Reshaping a minibinder against a Terrisporobacter DUF6809 family protein

The surface that the binder covers is almost entirely helical, with aromatic and aliphatic side chains set among charged and polar ones. It belongs to a DUF6809 family protein from Terrisporobacter, and the sequence used here may be a single domain of it. Every structure and binding outcome below comes from computation, and none has been measured.

Target sequence: MKTLEFRIKGFAINRVEDAGQLVAGDDSEYRKEGKLISSLMDEIKELLPKEKKYLIDNLDEHSGSQNSIMEIEMYKQGFKDGFKFNNFLDR

Starting minibinder, 90 residues: SDAAVLRVALEVGGFIRGSLLSGKVRDEEAIVSFVMAAAREDERIAEVLLADVRAIQEHFPEELSPESKRLADRLVSELERHLEELERAR

Predicted structure:
Amino acid sequence: MKTLEFRIKGFAINRVEDAGQLVAGDDSEYRKEGKLISSLMDEIKELLPKEKKYLIDNLDEHSGSQNSIMEIEMYKQGFKDGFKFNNFLDR
Amino acid sequence: SDAAVLRVALEVGGFIRGSLLSGKVRDEEAIVSFVMAAAREDERIAEVLLADVRAIQEHFPEELSPESKRLADRLVSELERHLEELERAR
């Protein structure tokens, strides 16, 4: 049986993904910028020597990871704010 | 911008979850007003927030206090009404 902490983490990830689908669909400016970035990385990768191409793969992975971290942290900050709001005694 | 809309949706969605799972509802009217102000900024925010409340009701029913259950029901009603009004205005 999954722990409450694990359920909460999985729930947060799912909510972030759902929000992204609803707000930043395929025709969004957000997705258009993402496609432009990917295209630029592909072009740079083709210019690199074969033994250096992994640097672009690593950049892509870390850029994606950074974006995901920020989105999840925004959701977690909201969670903390809501929790604090309702547990603030007489202030 | 799409990024700003997503940011608001994520922060307010998290706020709803924190409020509903805190065990107390300090000021239901203030929470509803805050959530609905965000929902009125963009229809997509309203859609995300409604989905968030419904998901909490489905996945954490035993963790909701009676106050939180009432707040969740009210948020669903307000968000659904708002989205219905937008649908009719189209």
């Amino acid at each position: 049986m999954k722990t409450l902490e694990f359920r909460i983490k999985g729930f947060a990830i799912n909510r972030v993904e759902d929000a992204g689908q609803l707000v930043a669909g395929d025709d969004s400016e957000y997705r258009k910028e993402g496609k432009l970035i990917s295209s630029l990385m592909d072009e740079i990768k083709e210019l690199l020597p074969k033994e250096k191409k992994y640097l672009i793969d690593n950049l892509d992975e870390h850029s994606g990871s950074q974006n995901s971290i920020m989105e999840i942290e925004m959701y977690k900050q909201g969670f903390k704010d809501g929790f604090k709001f309702n547990n603030f005694l007489d202030r | 911008s799409d990024a700003a809309v997503l940011r608001v949706a994520l922060e307010v969605g998290g706020f709803i979850r924190g409020s509903l799972l805190s065990g107390k509802v300090r000021d239901e009217e203030a929470i509803v007003s805050f959530v609905m102000a965000a929902a009125r900024e963009d229809e997509r925010i309203a859609e995300v927030l409604l989905a968030d409340v419904r998901a909490i009701q489905e996945h954490f029913p035993e963790e909701l206090s009676p106050e939180s259950k009432r707040l969740a029901d009210r948020l669903v009603s307000e968000l659904e009404r708002h989205l219905e009004e937008l649908e009719r205005a189209r």

Each trial makes one substitution in the template, meaning the best binder so far, and is compared with it. The starting design is the first template.

Does changing glutamate 11 to aspartate reduce how well the binder holds onto the target?

Prediction: No, the modelled hold is about the same. This shortens a side chain in the binder's first helix while keeping its negative charge. Neither the starting design nor the variant can be placed reliably on the target, so there are no contacts to compare. The template stays.

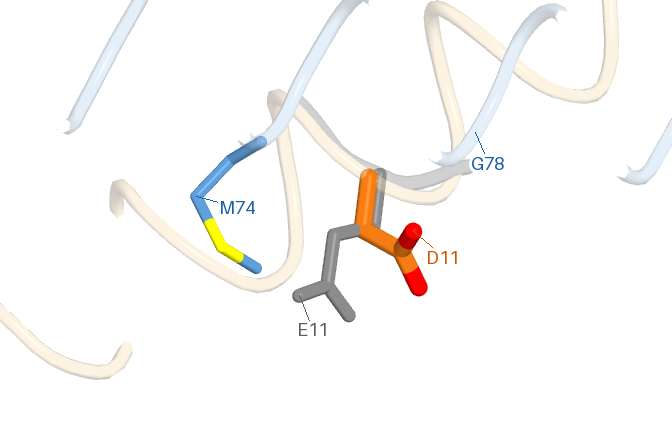
Glutamate 11 to aspartate, with the old side chain in gray, the new one in orange, and target residues Met74 and Gly78 in blue. Dashes in these pictures mark polar contacts in a single prediction; the text counts only contacts that most of the models share.

Would you expect changing lysine 24 to asparagine to help this binder engage the target?

Prediction: No, computed engagement seems unaffected. A binder loop trades a long, positive side chain for a short, neutral amide. How the two proteins meet remains uncertain, and the lysine is kept.

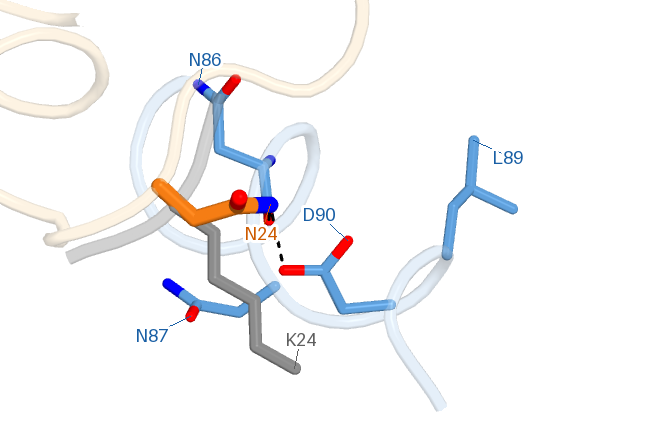
Lysine 24 to asparagine, with target residues Asn86, Asn87, Leu89 and Asp90.

Is isoleucine 56 to valine a gain-of-affinity substitution?

Prediction: No, predicted affinity is essentially unchanged. Valine keeps this site in the binder's third helix branched and hydrophobic, with one carbon fewer. The binder still finds no definite seat, and the template stands.

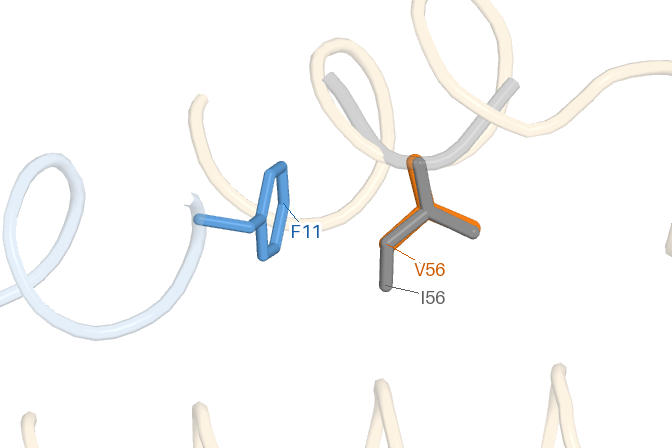
Isoleucine 56 to valine, with the target's Phe11.

Does changing leucine 10 to tryptophan weaken the interaction between the binder and the target?

Prediction: Yes, it weakens the modelled interaction. The bulky indole may be hard to accommodate at this point on the first helix, although neither version docks clearly enough to show a clash. Leucine stays.

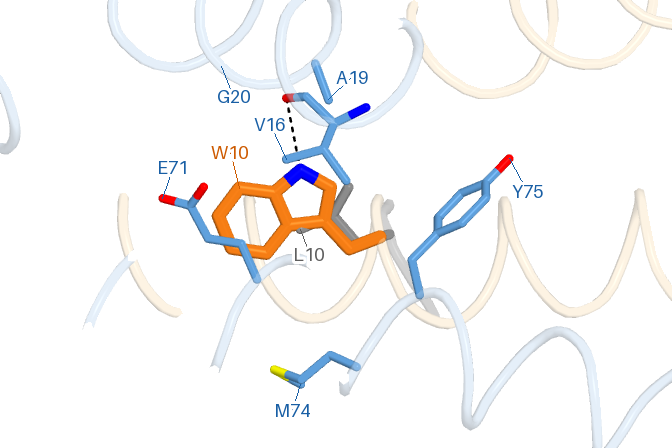
Leucine 10 to tryptophan, with target residues including Val16, Glu71, Met74 and Tyr75.

Does changing alanine 55 to methionine hurt binding?

Prediction: No, binding is expected to be much the same. The third helix gains a long, flexible, nonpolar side chain, but the binder's placement is unresolved with or without it. The substitution is set aside.

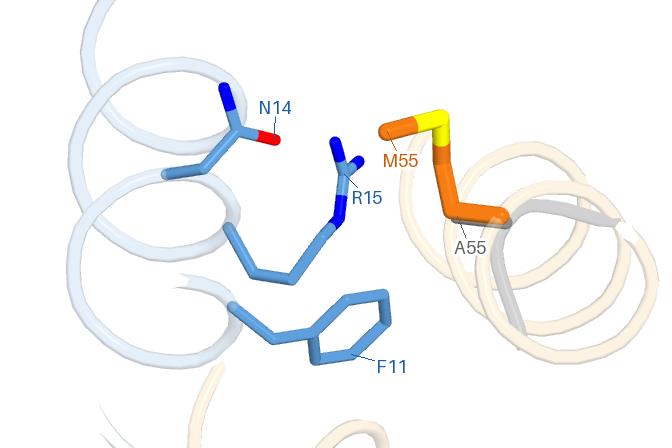
Alanine 55 to methionine, with target residues Phe11, Asn14 and Arg15.

I hope you don't mind my asking, but does changing alanine 51 to serine loosen the binder's hold?

Prediction: No, the computed hold is unaffected. Serine adds a hydroxyl to a small residue in the third helix. With no trustworthy arrangement of the complex, no partner can be assigned to that group. Alanine is retained.

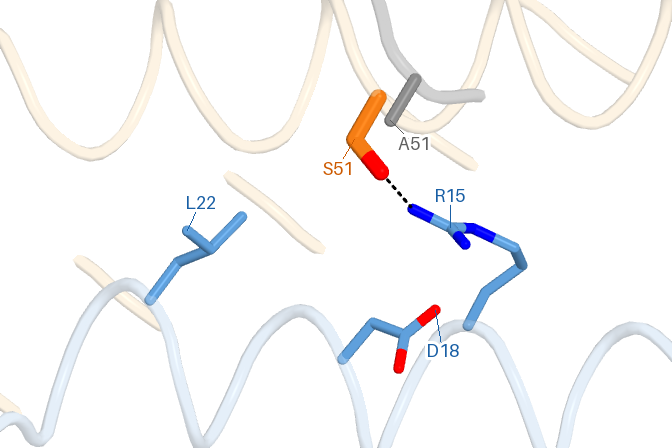
Alanine 51 to serine, with target residues Arg15, Asp18 and Leu22.

Would you expect changing aspartate 27 to asparagine to help the binder engage?

Prediction: No, engagement looks about the same in the model. This removes a negative charge from a binder loop while nearly preserving the side chain's shape. The docking stays ambiguous, and the template is unchanged.

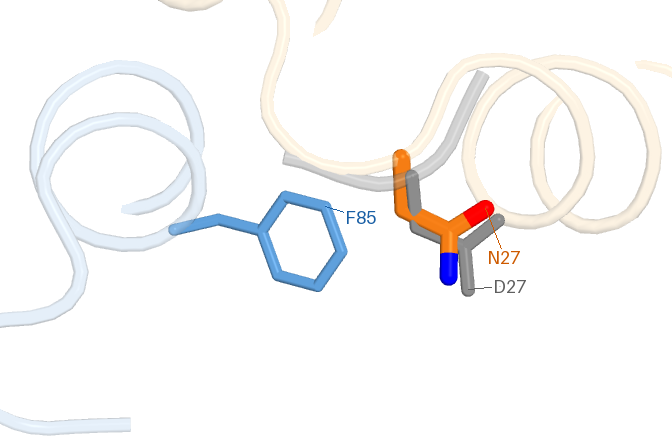
Aspartate 27 to asparagine, with the target's Phe85.

Does the substitution of arginine 7 to glutamine raise affinity?

Prediction: No, computed affinity stays about level. Glutamine suits a helix and keeps this first-helix position polar, though without the positive charge. Neither version settles convincingly on the target, so arginine remains.

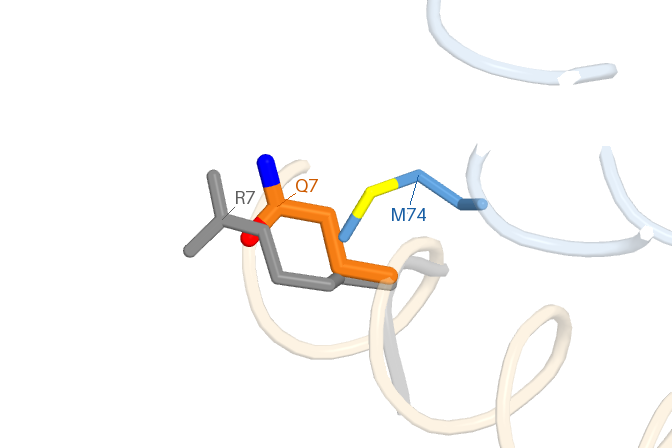
Arginine 7 to glutamine, with the target's Met74.

Does changing serine 22 to leucine weaken the interaction?

Prediction: Yes, the predicted interaction is weaker. A small polar residue at the end of the first helix becomes a larger, greasy one. Space may be tight there, but no dependable contacts are available to test that idea. Serine is kept.

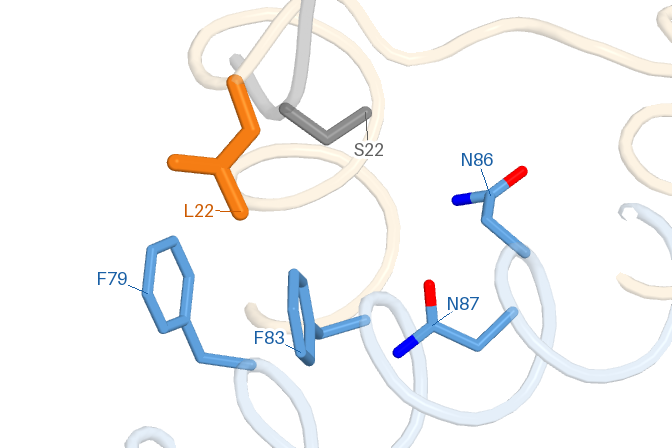
Serine 22 to leucine, with target residues Phe79, Phe83, Asn86 and Asn87.

Does changing glycine 14 to glutamine hurt binding?

Prediction: Yes, it is expected to hurt binding. Glycine lets helices approach each other closely, so a side chain here might hold the binder's first helix away from the target. That is only an inference, since both placements are doubtful. Glycine stays.

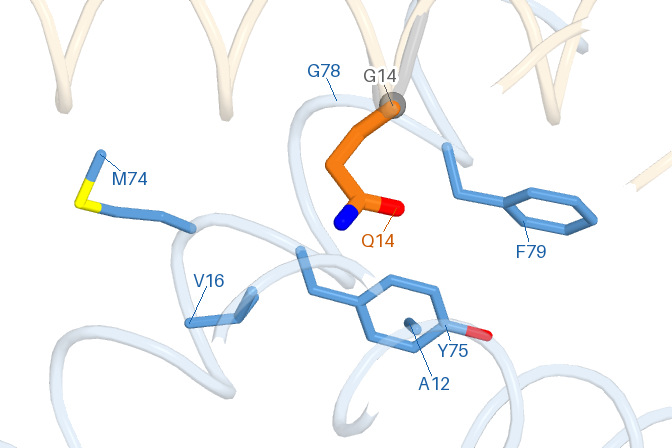
Glycine 14 to glutamine, with target residues including Tyr75, Gly78 and Phe79.

Does changing isoleucine 56 to lysine reduce the binder's hold on the target?

Prediction: Yes, the modelled hold is reduced. Valine is tolerated at this third-helix position and lysine is not, which suggests a preference for a nonpolar side chain. The complex is too uncertain to confirm the reason, and isoleucine remains.

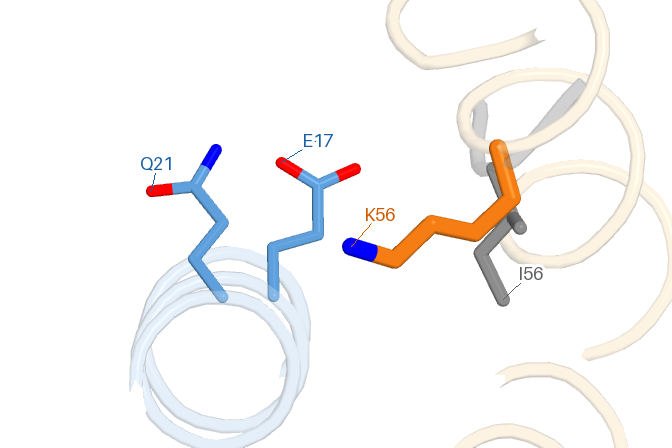
Isoleucine 56 to lysine, with the old binder laid onto the new pose and target residues Glu17 and Gln21 drawn.

Would you expect changing aspartate 2 to methionine to help this binder engage the target?

Prediction: Yes, it should help, according to the model. The binder previously had no clear position, but it now adopts a credible one, with Met2 at the start of its first helix resting against the target's Val23, Ala24 and Tyr30. A flexible hydrophobic side chain plausibly suits this patch better than a carboxylate, which is costly to remove from water. This variant becomes the template.

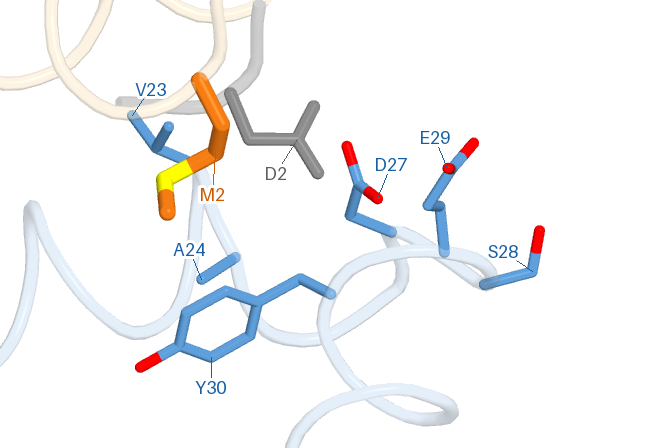
Aspartate 2 to methionine, with target residues including Val23, Ala24, Asp27 and Tyr30.

Is alanine 55 to leucine a gain-of-affinity substitution?

Prediction: Yes, predicted affinity improves. Alanine sits against the target's Phe11 and Arg15, whereas leucine only grazes the target's Asn14, Arg15 and Asp18. Elsewhere, binder Leu10 exchanges target Met74 for Ala19, and binder Glu11 comes near the similarly charged target Asp81. Binder Arg17 loses both its hydrogen bond to the backbone of target Ile8 and its contact with target Tyr75.

These shifts do not readily explain the gain. Methionine made no difference at this position, but on an earlier template, so the two side chains cannot be compared directly. Leu55 joins Met2 in the template.

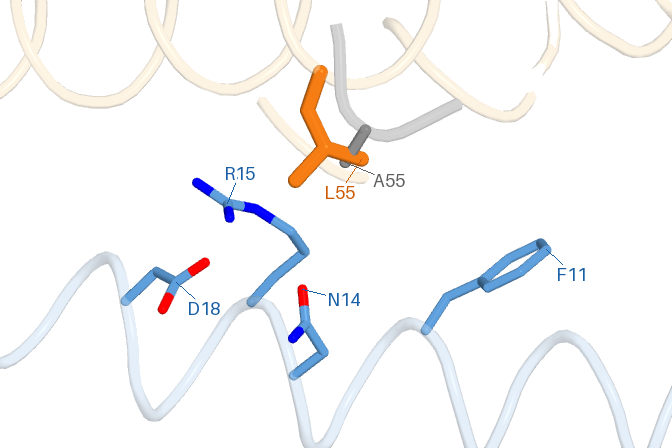
Alanine 55 to leucine, with target residues Phe11, Asn14, Arg15 and Asp18.

Does changing serine 19 to isoleucine weaken the interaction with the target?

Prediction: Yes, the computed interaction is far weaker. In the template, this first-helix serine forms a hydrogen bond with the target's Asn86. With isoleucine, the binder no longer has a reliable position at all. Losing the hydroxyl, adding branched bulk, or both could be responsible. Serine is retained.

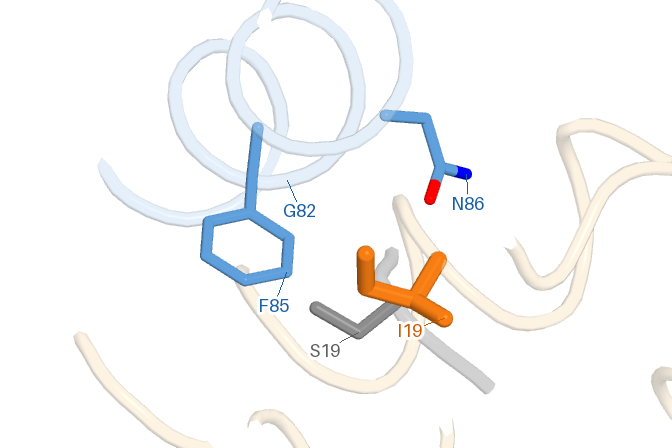
Serine 19 to isoleucine, with target residues Gly82, Phe85 and Asn86.

Does changing arginine 44 to leucine hurt binding?

Prediction: No, modelled binding is essentially unchanged. Arginine reaches from the third helix to the target's Val23, while leucine makes no consistent contact with the target. Binder Leu10 also loses touch with target Ala19. Neither contact appears decisive in this template, which keeps its arginine.

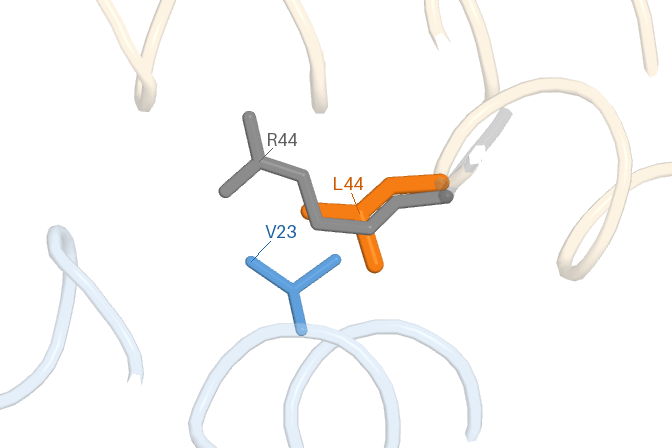
Arginine 44 to leucine, with the target's Val23.

On the present template, does changing glutamate 11 to aspartate reduce the binder's hold?

Prediction: No, the predicted hold is again unaffected. Both side chains lie against the target's Met74 and close to its negatively charged Asp81, so shortening the acid probably leaves any repulsion in place. Binder Leu10 loses its contact with target Ala19 here too, without evident cost. Glutamate stays.

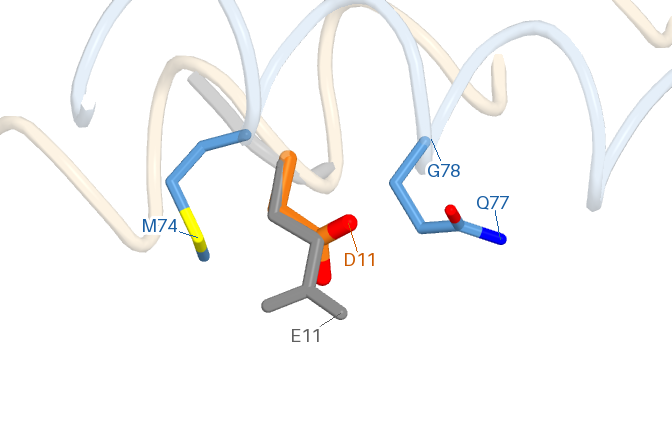
Glutamate 11 to aspartate, with target residues Met74, Gln77 and Gly78.

Would you expect changing aspartate 52 to glycine to help the binder engage?

Prediction: No, it is expected to hinder engagement severely. The aspartate forms a salt bridge with the target's Arg15, and with glycine the binder's placement becomes uncertain. Glycine removes the charge pair and may also loosen the third helix, effects that this trial cannot separate. Aspartate is kept.

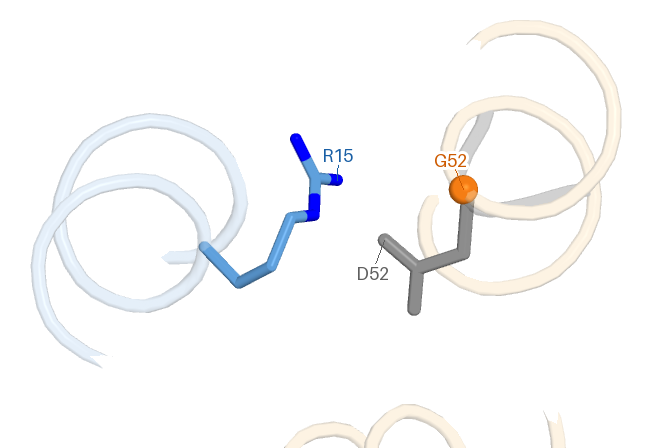
Aspartate 52 to glycine, with the variant laid onto the earlier design's pose and the target's Arg15 drawn.

Is arginine 17 to phenylalanine a gain-of-affinity substitution?

Prediction: Yes, predicted affinity improves greatly. Arginine at this first-helix position leans on the target's Phe11 and Phe79. Phenylalanine keeps those neighbours and adds the target's Ile8 and Tyr75. A neutral ring probably fits this largely aromatic cluster better than a charged group that prefers water.

Other contacts shift as well and may contribute. Binder Leu10 returns from target Ala19 to Met74, binder Leu21 meets target Ile8, and binder Arg44 meets target Leu22. Binder Glu11 is also no longer close to target Asp81. The substitution is carried forward.

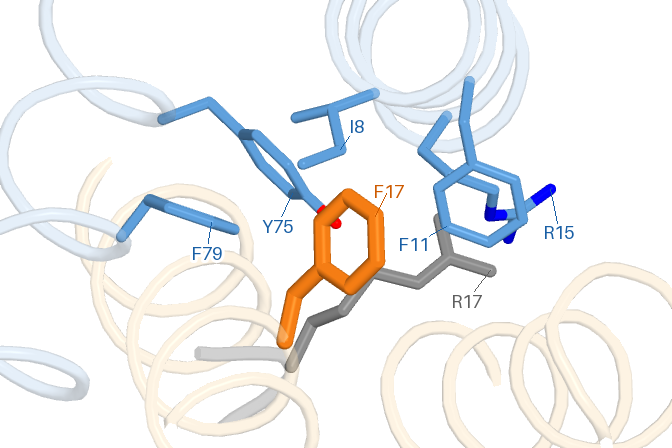
Arginine 17 to phenylalanine, with target residues Ile8, Phe11, Arg15, Tyr75 and Phe79.

The best design overall combines aspartate 2 to methionine, alanine 55 to leucine and arginine 17 to phenylalanine. It is predicted to bind far better than the starting design, and its interface is modelled with confidence.

Final sequence: SMAAVLRVALEVGGFIFGSLLSGKVRDEEAIVSFVMAAAREDERIAEVLLADVRLIQEHFPEELSPESKRLADRLVSELERHLEELERAR

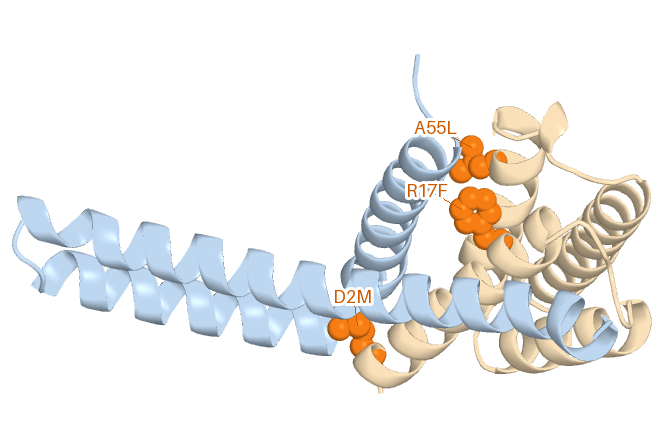
The whole final complex, with the target in pale blue, the binder in pale orange, and side chains that differ from the start as orange spheres.

What does this target want from a binder?

The predictions favor a first helix that presents hydrophobic side chains along its length. The clearest preferences are for an aromatic ring at binder position 17, among the target's Ile8, Phe11, Tyr75 and Phe79, and for methionine at position 2, against the target's Val23, Ala24 and Tyr30. Between them, binder Leu10 covers target Val16 and Met74, and binder Phe15 lies on target Gly82 and Phe85, though no trial tests that ring.

They also favor small residues at particular points on that helix. In the final model, binder Gly14 makes a backbone hydrogen bond with target Phe79, binder Ser19 hydrogen bonds to target Asn86, and binder Ser22 nestles against target Phe83. On the third helix, they favor aspartate at position 52 to pair with target Arg15, leucine at 55 beside target Phe11 and Arg15, and a branched nonpolar residue at 56 against target Phe11.

The changes to avoid, by the same predictions, are tryptophan at binder position 10, larger side chains such as glutamine at 14 or leucine at 22, and lysine at 56. The heaviest predicted penalties come from replacing the hydrogen-bonding Ser19 with isoleucine and the salt-bridging Asp52 with glycine.